# Pairing with a strand edge on a bacterial universal stress protein

An exposed β-strand edge poses a double chemical problem. Its backbone offers hydrogen bonds that need a precisely aligned partner, while the nonpolar side chains beside it need a cover of matching shape. This site on a bacterial universal stress protein also has a rim of charged residues to accommodate.

Target sequence: MNLIKKILVPVDFSDYSKDALKYAVQFAKQFDAKLYIIYVIEPVIYPADFSMGQVAIPSLENDIKNRAEEEMDSLIKSYVDPSLETERIIKTGKPFVEIIETARDLDADIIIMATHGHTGVEHLLFGSTAEKVVRKAPCPVLTLRKPIKGFQFSAQNGQV

Starting binder, an 85-residue minibinder: SNEDENEASVEVSAIPGGVELVVTLPLKEAMLEYKAAFEEKFGKVMKIEGRERDGDWELILRMKPYLIANALLLVVDVHRRRLAR

A model of the two together, with the target as the first chain:
Amino acid sequence: MNLIKKILVPVDFSDYSKDALKYAVQFAKQFDAKLYIIYVIEPVIYPADFSMGQVAIPSLENDIKNRAEEEMDSLIKSYVDPSLETERIIKTGKPFVEIIETARDLDADIIIMATHGHTGVEHLLFGSTAEKVVRKAPCPVLTLRKPIKGFQFSAQNGQV
Amino acid sequence: SNEDENEASVEVSAIPGGVELVVTLPLKEAMLEYKAAFEEKFGKVMKIEGRERDGDWELILRMKPYLIANALLLVVDVHRRRLAR
Repeated sequence: MNLIKKILVPVDFSDYSKDALKYAVQFAKQFDAKLYIIYVIEPVIYPADFSMGQVAIPSLENDIKNRAEEEMDSLIKSYVDPSLETERIIKTGKPFVEIIETARDLDADIIIMATHGHTGVEHLLFGSTAEKVVRKAPCPVLTLRKPIKGFQFSAQNGQV
Repeated sequence: SNEDENEASVEVSAIPGGVELVVTLPLKEAMLEYKAAFEEKFGKVMKIEGRERDGDWELILRMKPYLIANALLLVVDVHRRRLAR
């Protein structure tokens, strides 16, 4: 029997991705699995005359990366139990490409993403990223159709 | 490998009295293999239905919430078995 040991959670710091992370934390605790949280920085595209010298370009990319790291640290502090084995991953590139490549490199057992809004009117796309990940991921992709409010899930909480 | 042919996505939703998992698969034979695995292991505790939807194939699983972890384990297991072929 295969066990779920490696869970990959793409985030973009939206409320939808935070909800997905909450459920991924519960699954990681349930499975005693390592949680990998990935954020993908899309490359900065400069105007044609942005060859302004090296300091300007490297400092902009450093600022973007530093902010991403700060947002990731805040996210983990807010939502991830400190006892849970967790690794943060920051990549630069096309989000769906980097998510799929990371899942392959890690041999991730499952990807957990949120794809729903709060009403039946939003048949949600988590954007084109989620559609492409679902179609091309090397492992199953768990999506949450709606926030499952009040949901508690436990495999063994009923023993006497 | 043909990862597109072996893709599997699972959507989880709350329903009255439990949860619903919809496993979406690109091939009928993939859906039937998952369905057979779920019927064998969980047929007494899950409601299990297969259908075609928009060119894909859906396996619909309805269960009590405590079974979600077991359902995900089986999805991952079947997915890995299919990749090993």

All structures and binding outcomes here are computed, and none has been measured.

At the start, Ala8 and Val10 in the binder's first strand pair with the backbone of target Val141 and Thr143. The binder's third helix lies across target Leu3, Ile4, Phe27, Phe31, Pro140 and Leu142. Each step modifies the parent, meaning the best design so far, and its replacements are kept only if the variant comes out ahead.

## The first strand and the helices

Step 1 makes A14F in the first strand, and predicted affinity decreases sharply. Ala14 only grazes target Ile148, and with phenylalanine the binder cannot be placed reliably. The ring may be too bulky here, but there are no dependable new contacts to confirm that.

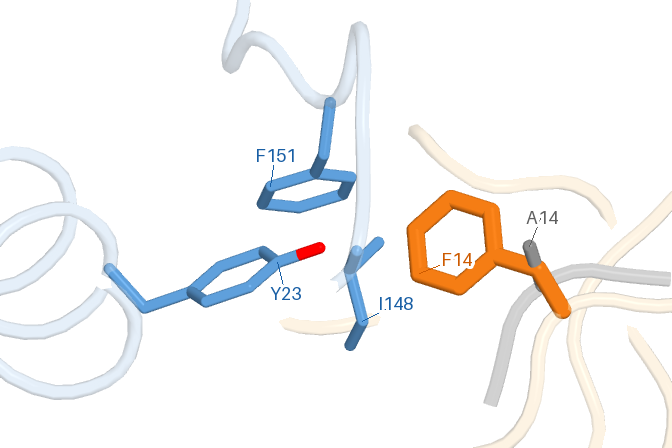
A14F near target Tyr23, Ile148 and Phe151, with the old side chain gray, the new one orange and target residues blue. The close-ups each come from a single predicted structure, whose polar contacts are dashed; the description keeps to bonds found in a majority of the models.

Step 2, V12L+L73T, comes out ahead in the prediction and becomes the parent. In the strand, Val12 rests on target Ile148, whereas the longer Leu12 reaches Leu144 and Phe151 and pairs with the Thr143 backbone. In the third helix, Thr73 keeps leucine's contact with target Leu3 but gives up Ile4 and Phe31, and binder Asp77 now meets Leu3 too. A better-seated strand is a plausible cause, although neither replacement is tested alone.

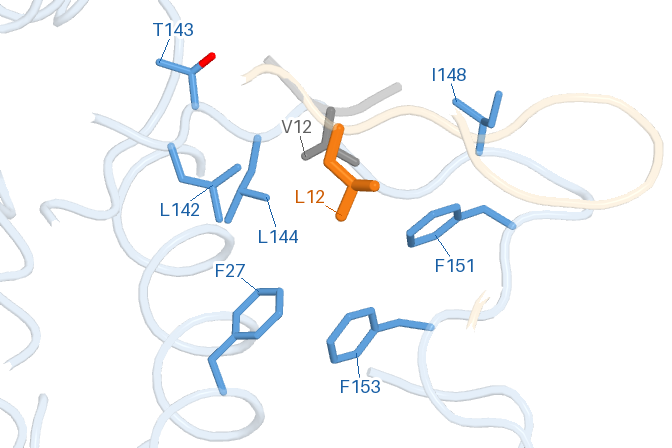
V12L among target Phe27, Leu142, Thr143, Leu144, Ile148 and Phe151.

Step 3 tries F42Y in the second helix and leaves predicted affinity essentially unchanged. Neither ring has a lasting contact with the target, so the added hydroxyl has no evident partner there.

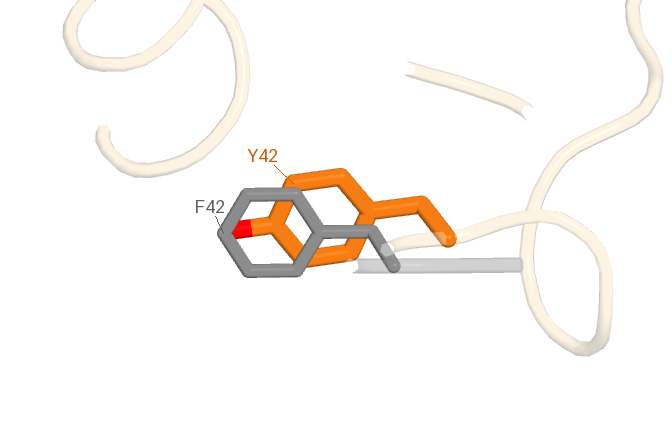
F42Y, with no target residue close enough to draw.

## The third helix and the target's N-terminus

With R80I in step 4, the design falls far behind in the prediction. Arg80 forms a salt bridge with target Asp109 and a hydrogen bond to the Leu3 backbone. Isoleucine's side chain can do neither, and no trustworthy binding arrangement emerges, suggesting that arginine anchors this end of the helix.

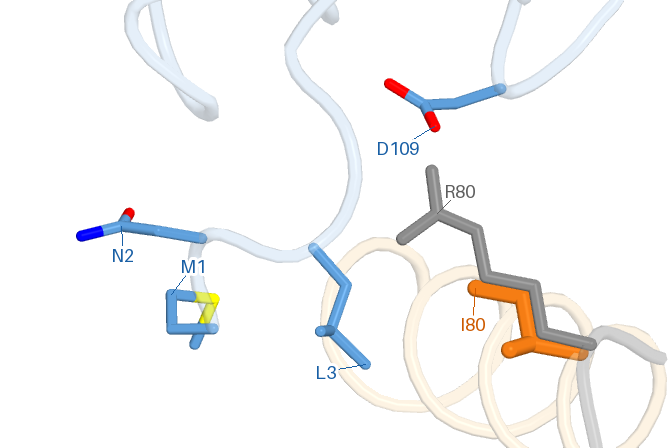
R80I beside target Met1, Asn2, Leu3 and Asp109.

Step 5, D77E, is level with the parent in the prediction. Both acids lean against target Leu3, and the extra methylene finds nothing new.

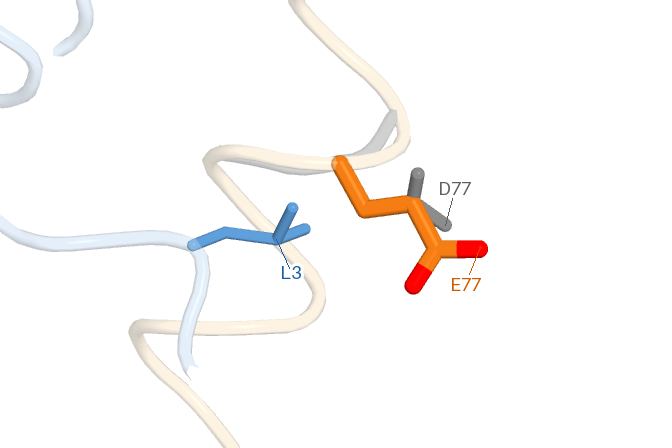
D77E next to target Leu3.

## The paired strand and the loop before it

Step 6 combines V10M+F42Y, and predicted affinity increases, so both are carried forward. Met10 preserves valine's backbone bonds to target Val141 and Thr143 and its contact with Leu142, while its flexible side chain extends to Ile110. Tyr42 still stays clear of the target. Since F42Y alone made no difference, the gain probably comes from the larger nonpolar residue at position 10.

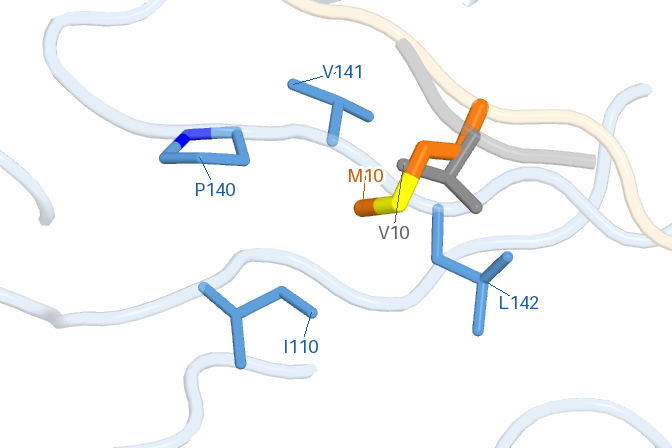
V10M with target Ile110, Pro140, Val141 and Leu142.

In step 7, L12N causes a large decrease in predicted affinity. In the parent, Leu12 nestles against target Leu144 and Ile148. Asparagine is similar in size but polar, and it holds no stable contact. The binder shifts, breaking Ala8's pairing with target Val141 and separating Ser9 and Met10 from target Val134 and Ile110. A nonpolar residue at position 12 thus seems to hold much of the strand in place.

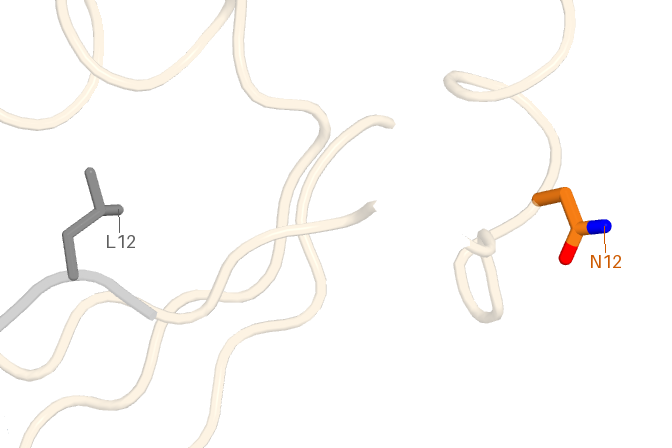
L12N, with the old binder laid onto the new pose and no target residue near enough to draw.

Step 8 introduces E7N in the loop before the strand, and the variant comes out ahead in the prediction, becoming the parent. Glu7 forms a salt bridge with target Arg135 in the starting design, but has no persistent partner by this stage. Asn7 lies against Arg135 and hydrogen-bonds to its backbone. An amide can donate a hydrogen bond where a carboxylate cannot, which may explain the advantage.

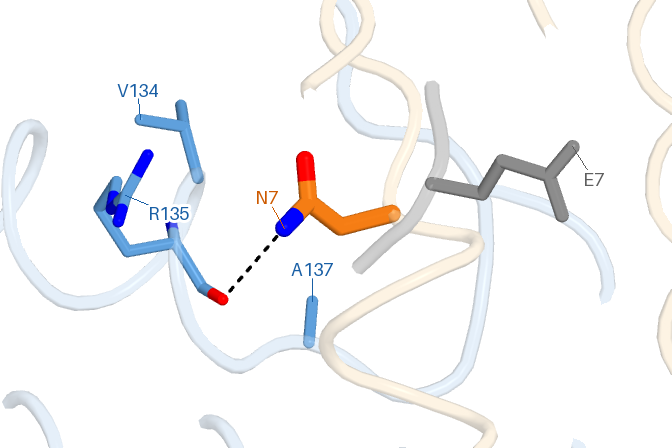
E7N near target Val134, Arg135 and Ala137.

## The strand and third helix side by side

Step 9, A8V+Y66E, makes no clear difference to predicted affinity. Val8 keeps the backbone pairing with target Val141 and adds contact with Pro140, while binder Met10 loses Pro140 and Ile110. Early in the third helix, Glu66 gives up tyrosine's contacts with target Asn157 and Val160. Binder Asn7 and Leu12 gain hydrogen bonds to the target backbone, so gains and losses may cancel.

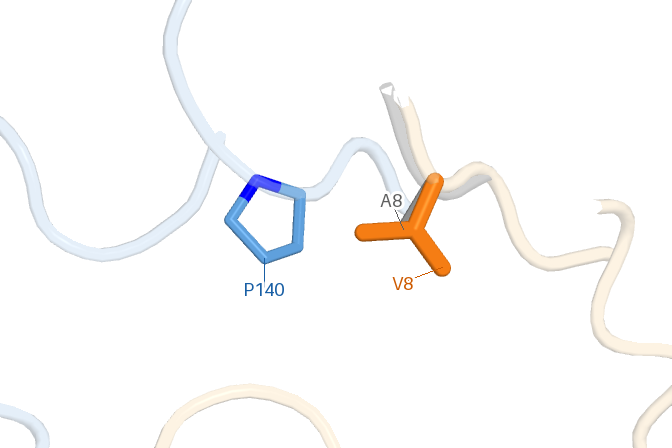
A8V beside target Pro140.

Step 10 brings T73A+A84R to the third helix, and the prediction is a tie. Thr73 sits against target Leu3, whereas the smaller alanine merely brushes Asn2, Ile4 and Phe31. The long Arg84 reaches target Asn2 with a hydrogen bond, where Ala84 had no regular partner. Rearranging these peripheral contacts brings no net benefit.

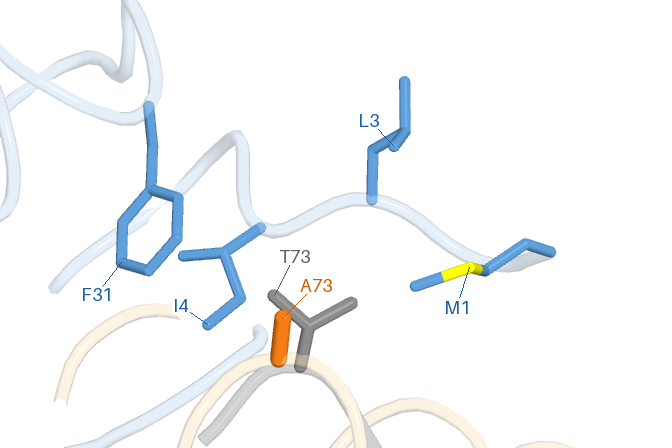
T73A with target Met1, Leu3, Ile4 and Phe31.

After M10I+Y66H in step 11, predicted affinity stays about the same. Ile10 retains the strand pairing and target Leu142, but lacks methionine's reach to Ile110 and Pro140. His66 touches target Gln156 in place of Asn157 and Val160, and binder Ile68 picks up target Phe153. Methionine's particular contacts therefore look dispensable, at least in this combination.

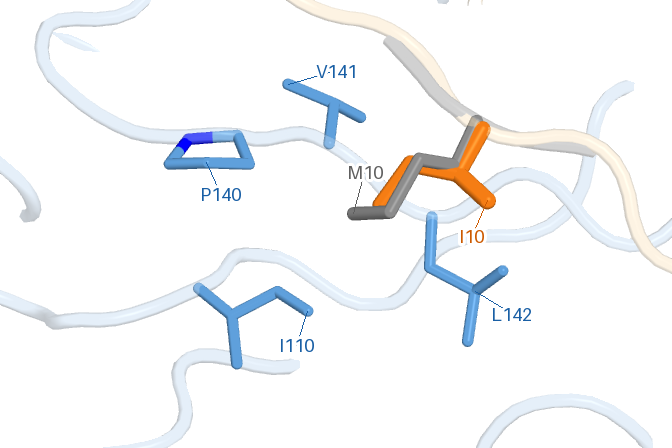
M10I among target Ile110, Pro140, Val141 and Leu142.

Step 12, A8G+D77A, comes out behind in the prediction. Gly8 loses alanine's backbone bond to target Val141, and Ala77 hardly reaches target Leu3, on which aspartate rested. Binder Asp4 also loses its salt bridge to target Lys136. Glycine's flexibility may fray the strand, but the cost cannot be assigned to either replacement alone.

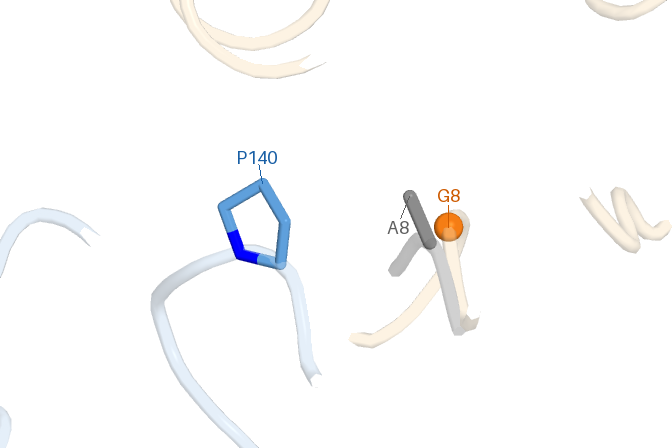
A8G next to target Pro140.

Step 13 makes A8V by itself, with no appreciable change in predicted affinity. Valine again keeps the bond to target Val141 and adds Pro140, while binder Asp4 and Met10 let go of target Lys136 and Ile110. Alanine and valine both support the pairing, which may matter more than their size.

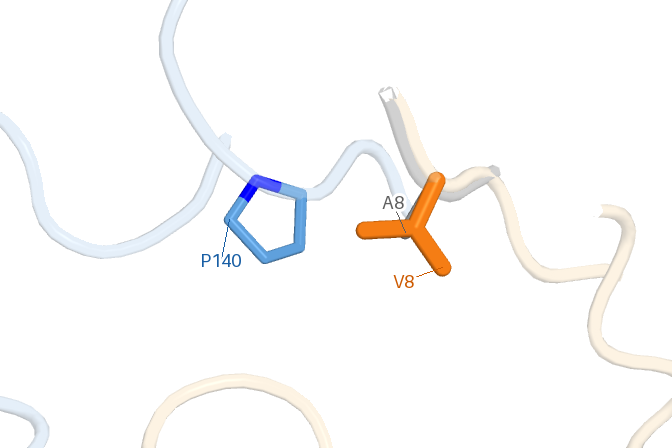
A8V as a single replacement, beside target Pro140.

Step 14 joins M10I+R80L, and predicted affinity decreases. Ile10 again gives up target Ile110 and Pro140, and Leu80 loses arginine's hold on target Leu3 and Asp109. Salt bridges from binder Glu3 and Asp4 to target Arg104 and Lys136 disappear too. Steps 4 and 11 make the missing arginine the likelier cause, though this pair does not isolate it.

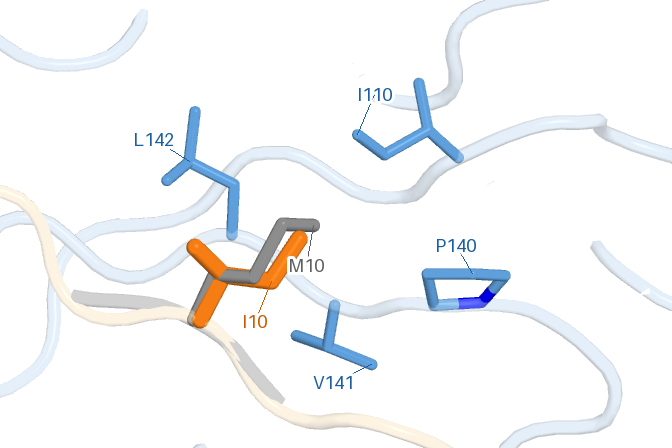
M10I near target Ile110, Pro140, Val141 and Leu142.

In step 15, A8V+H79Y runs even with the parent in the prediction. In the third helix, Tyr79 covers target Cys139 and Pro140 as histidine does, and adds a hydrogen bond to the Pro138 backbone. Val8 again meets Pro140, while binder Met10 withdraws from it and from Ile110. An added hydrogen bond need not help, since it replaces bonds to water.

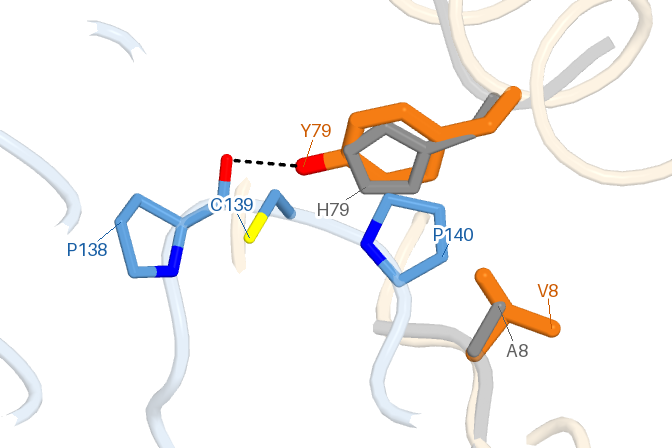
A8V+H79Y around target Pro138, Cys139 and Pro140.

Step 16 tests E11Q+L83A, and predicted affinity holds steady. In the strand, neutral Gln11 gives up glutamate's salt bridge to target Arg145. Near the helix end, Ala83 loses leucine's faint touch on target Pro138. Binder Arg80 gains a salt bridge and a hydrogen bond with target Asp107, which may compensate, or the lost contacts may contribute little.

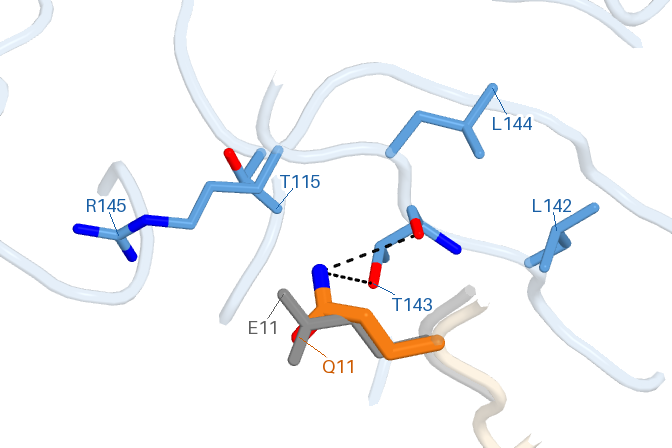
E11Q with target Thr115, Leu142, Thr143, Leu144 and Arg145.

Step 17, L12I+Y66Q, comes out neither ahead nor behind in the prediction. Ile12 settles on target Leu142 instead of Leu144 and Ile148. Gln66 loses tyrosine's contacts with target Asn157 and Val160, and binder Ile68 gains target Phe153. Set beside L12N, this suggests that nonpolar character matters more at position 12 than exact shape.

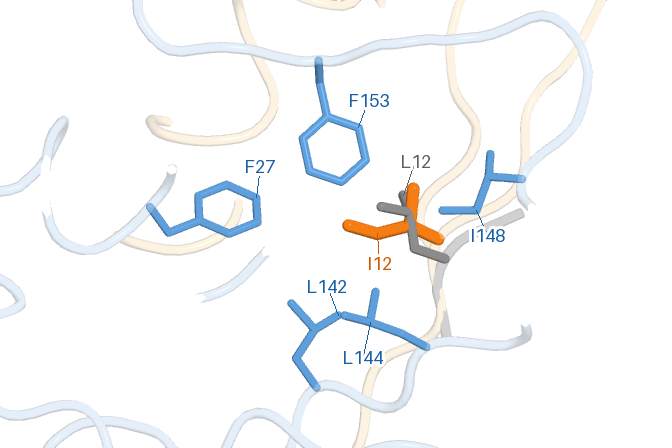
L12I among target Phe27, Leu142, Leu144, Ile148 and Phe153.

## The whole interface

The best design is the parent established in step 8, carrying E7N+V10M+V12L+F42Y+L73T. It comes out far ahead of the start in the prediction, and its interface is modelled with confidence.

Final sequence: SNEDENNASMELSAIPGGVELVVTLPLKEAMLEYKAAFEEKYGKVMKIEGRERDGDWELILRMKPYLIANALTLVVDVHRRRLAR

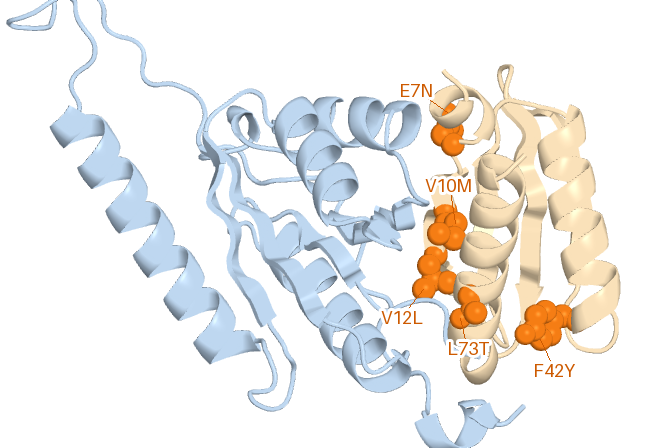
The final complex, with the target pale blue, the binder pale orange and side chains that differ from the start as orange spheres.

The predictions favor a binder strand that pairs with target Val141 and Thr143 through positions 8 and 10. Alanine or valine suits position 8, methionine or perhaps isoleucine suits 10, and leucine or isoleucine suits 12. Just before the strand, asparagine at 7 is preferred to glutamate.

Alongside it, the favored helix lays Ile68, Ala69, Leu72, Val75 and Val76, none of them varied here, over the target's nonpolar patch, and ties Arg80 to target Asp109 and the Leu3 backbone. Binder positions 11, 42, 66 and 79 appear more forgiving. The predictions argue against phenylalanine at 14, a polar residue such as asparagine at 12, an aliphatic residue at 80, and glycine at 8 together with alanine at 77.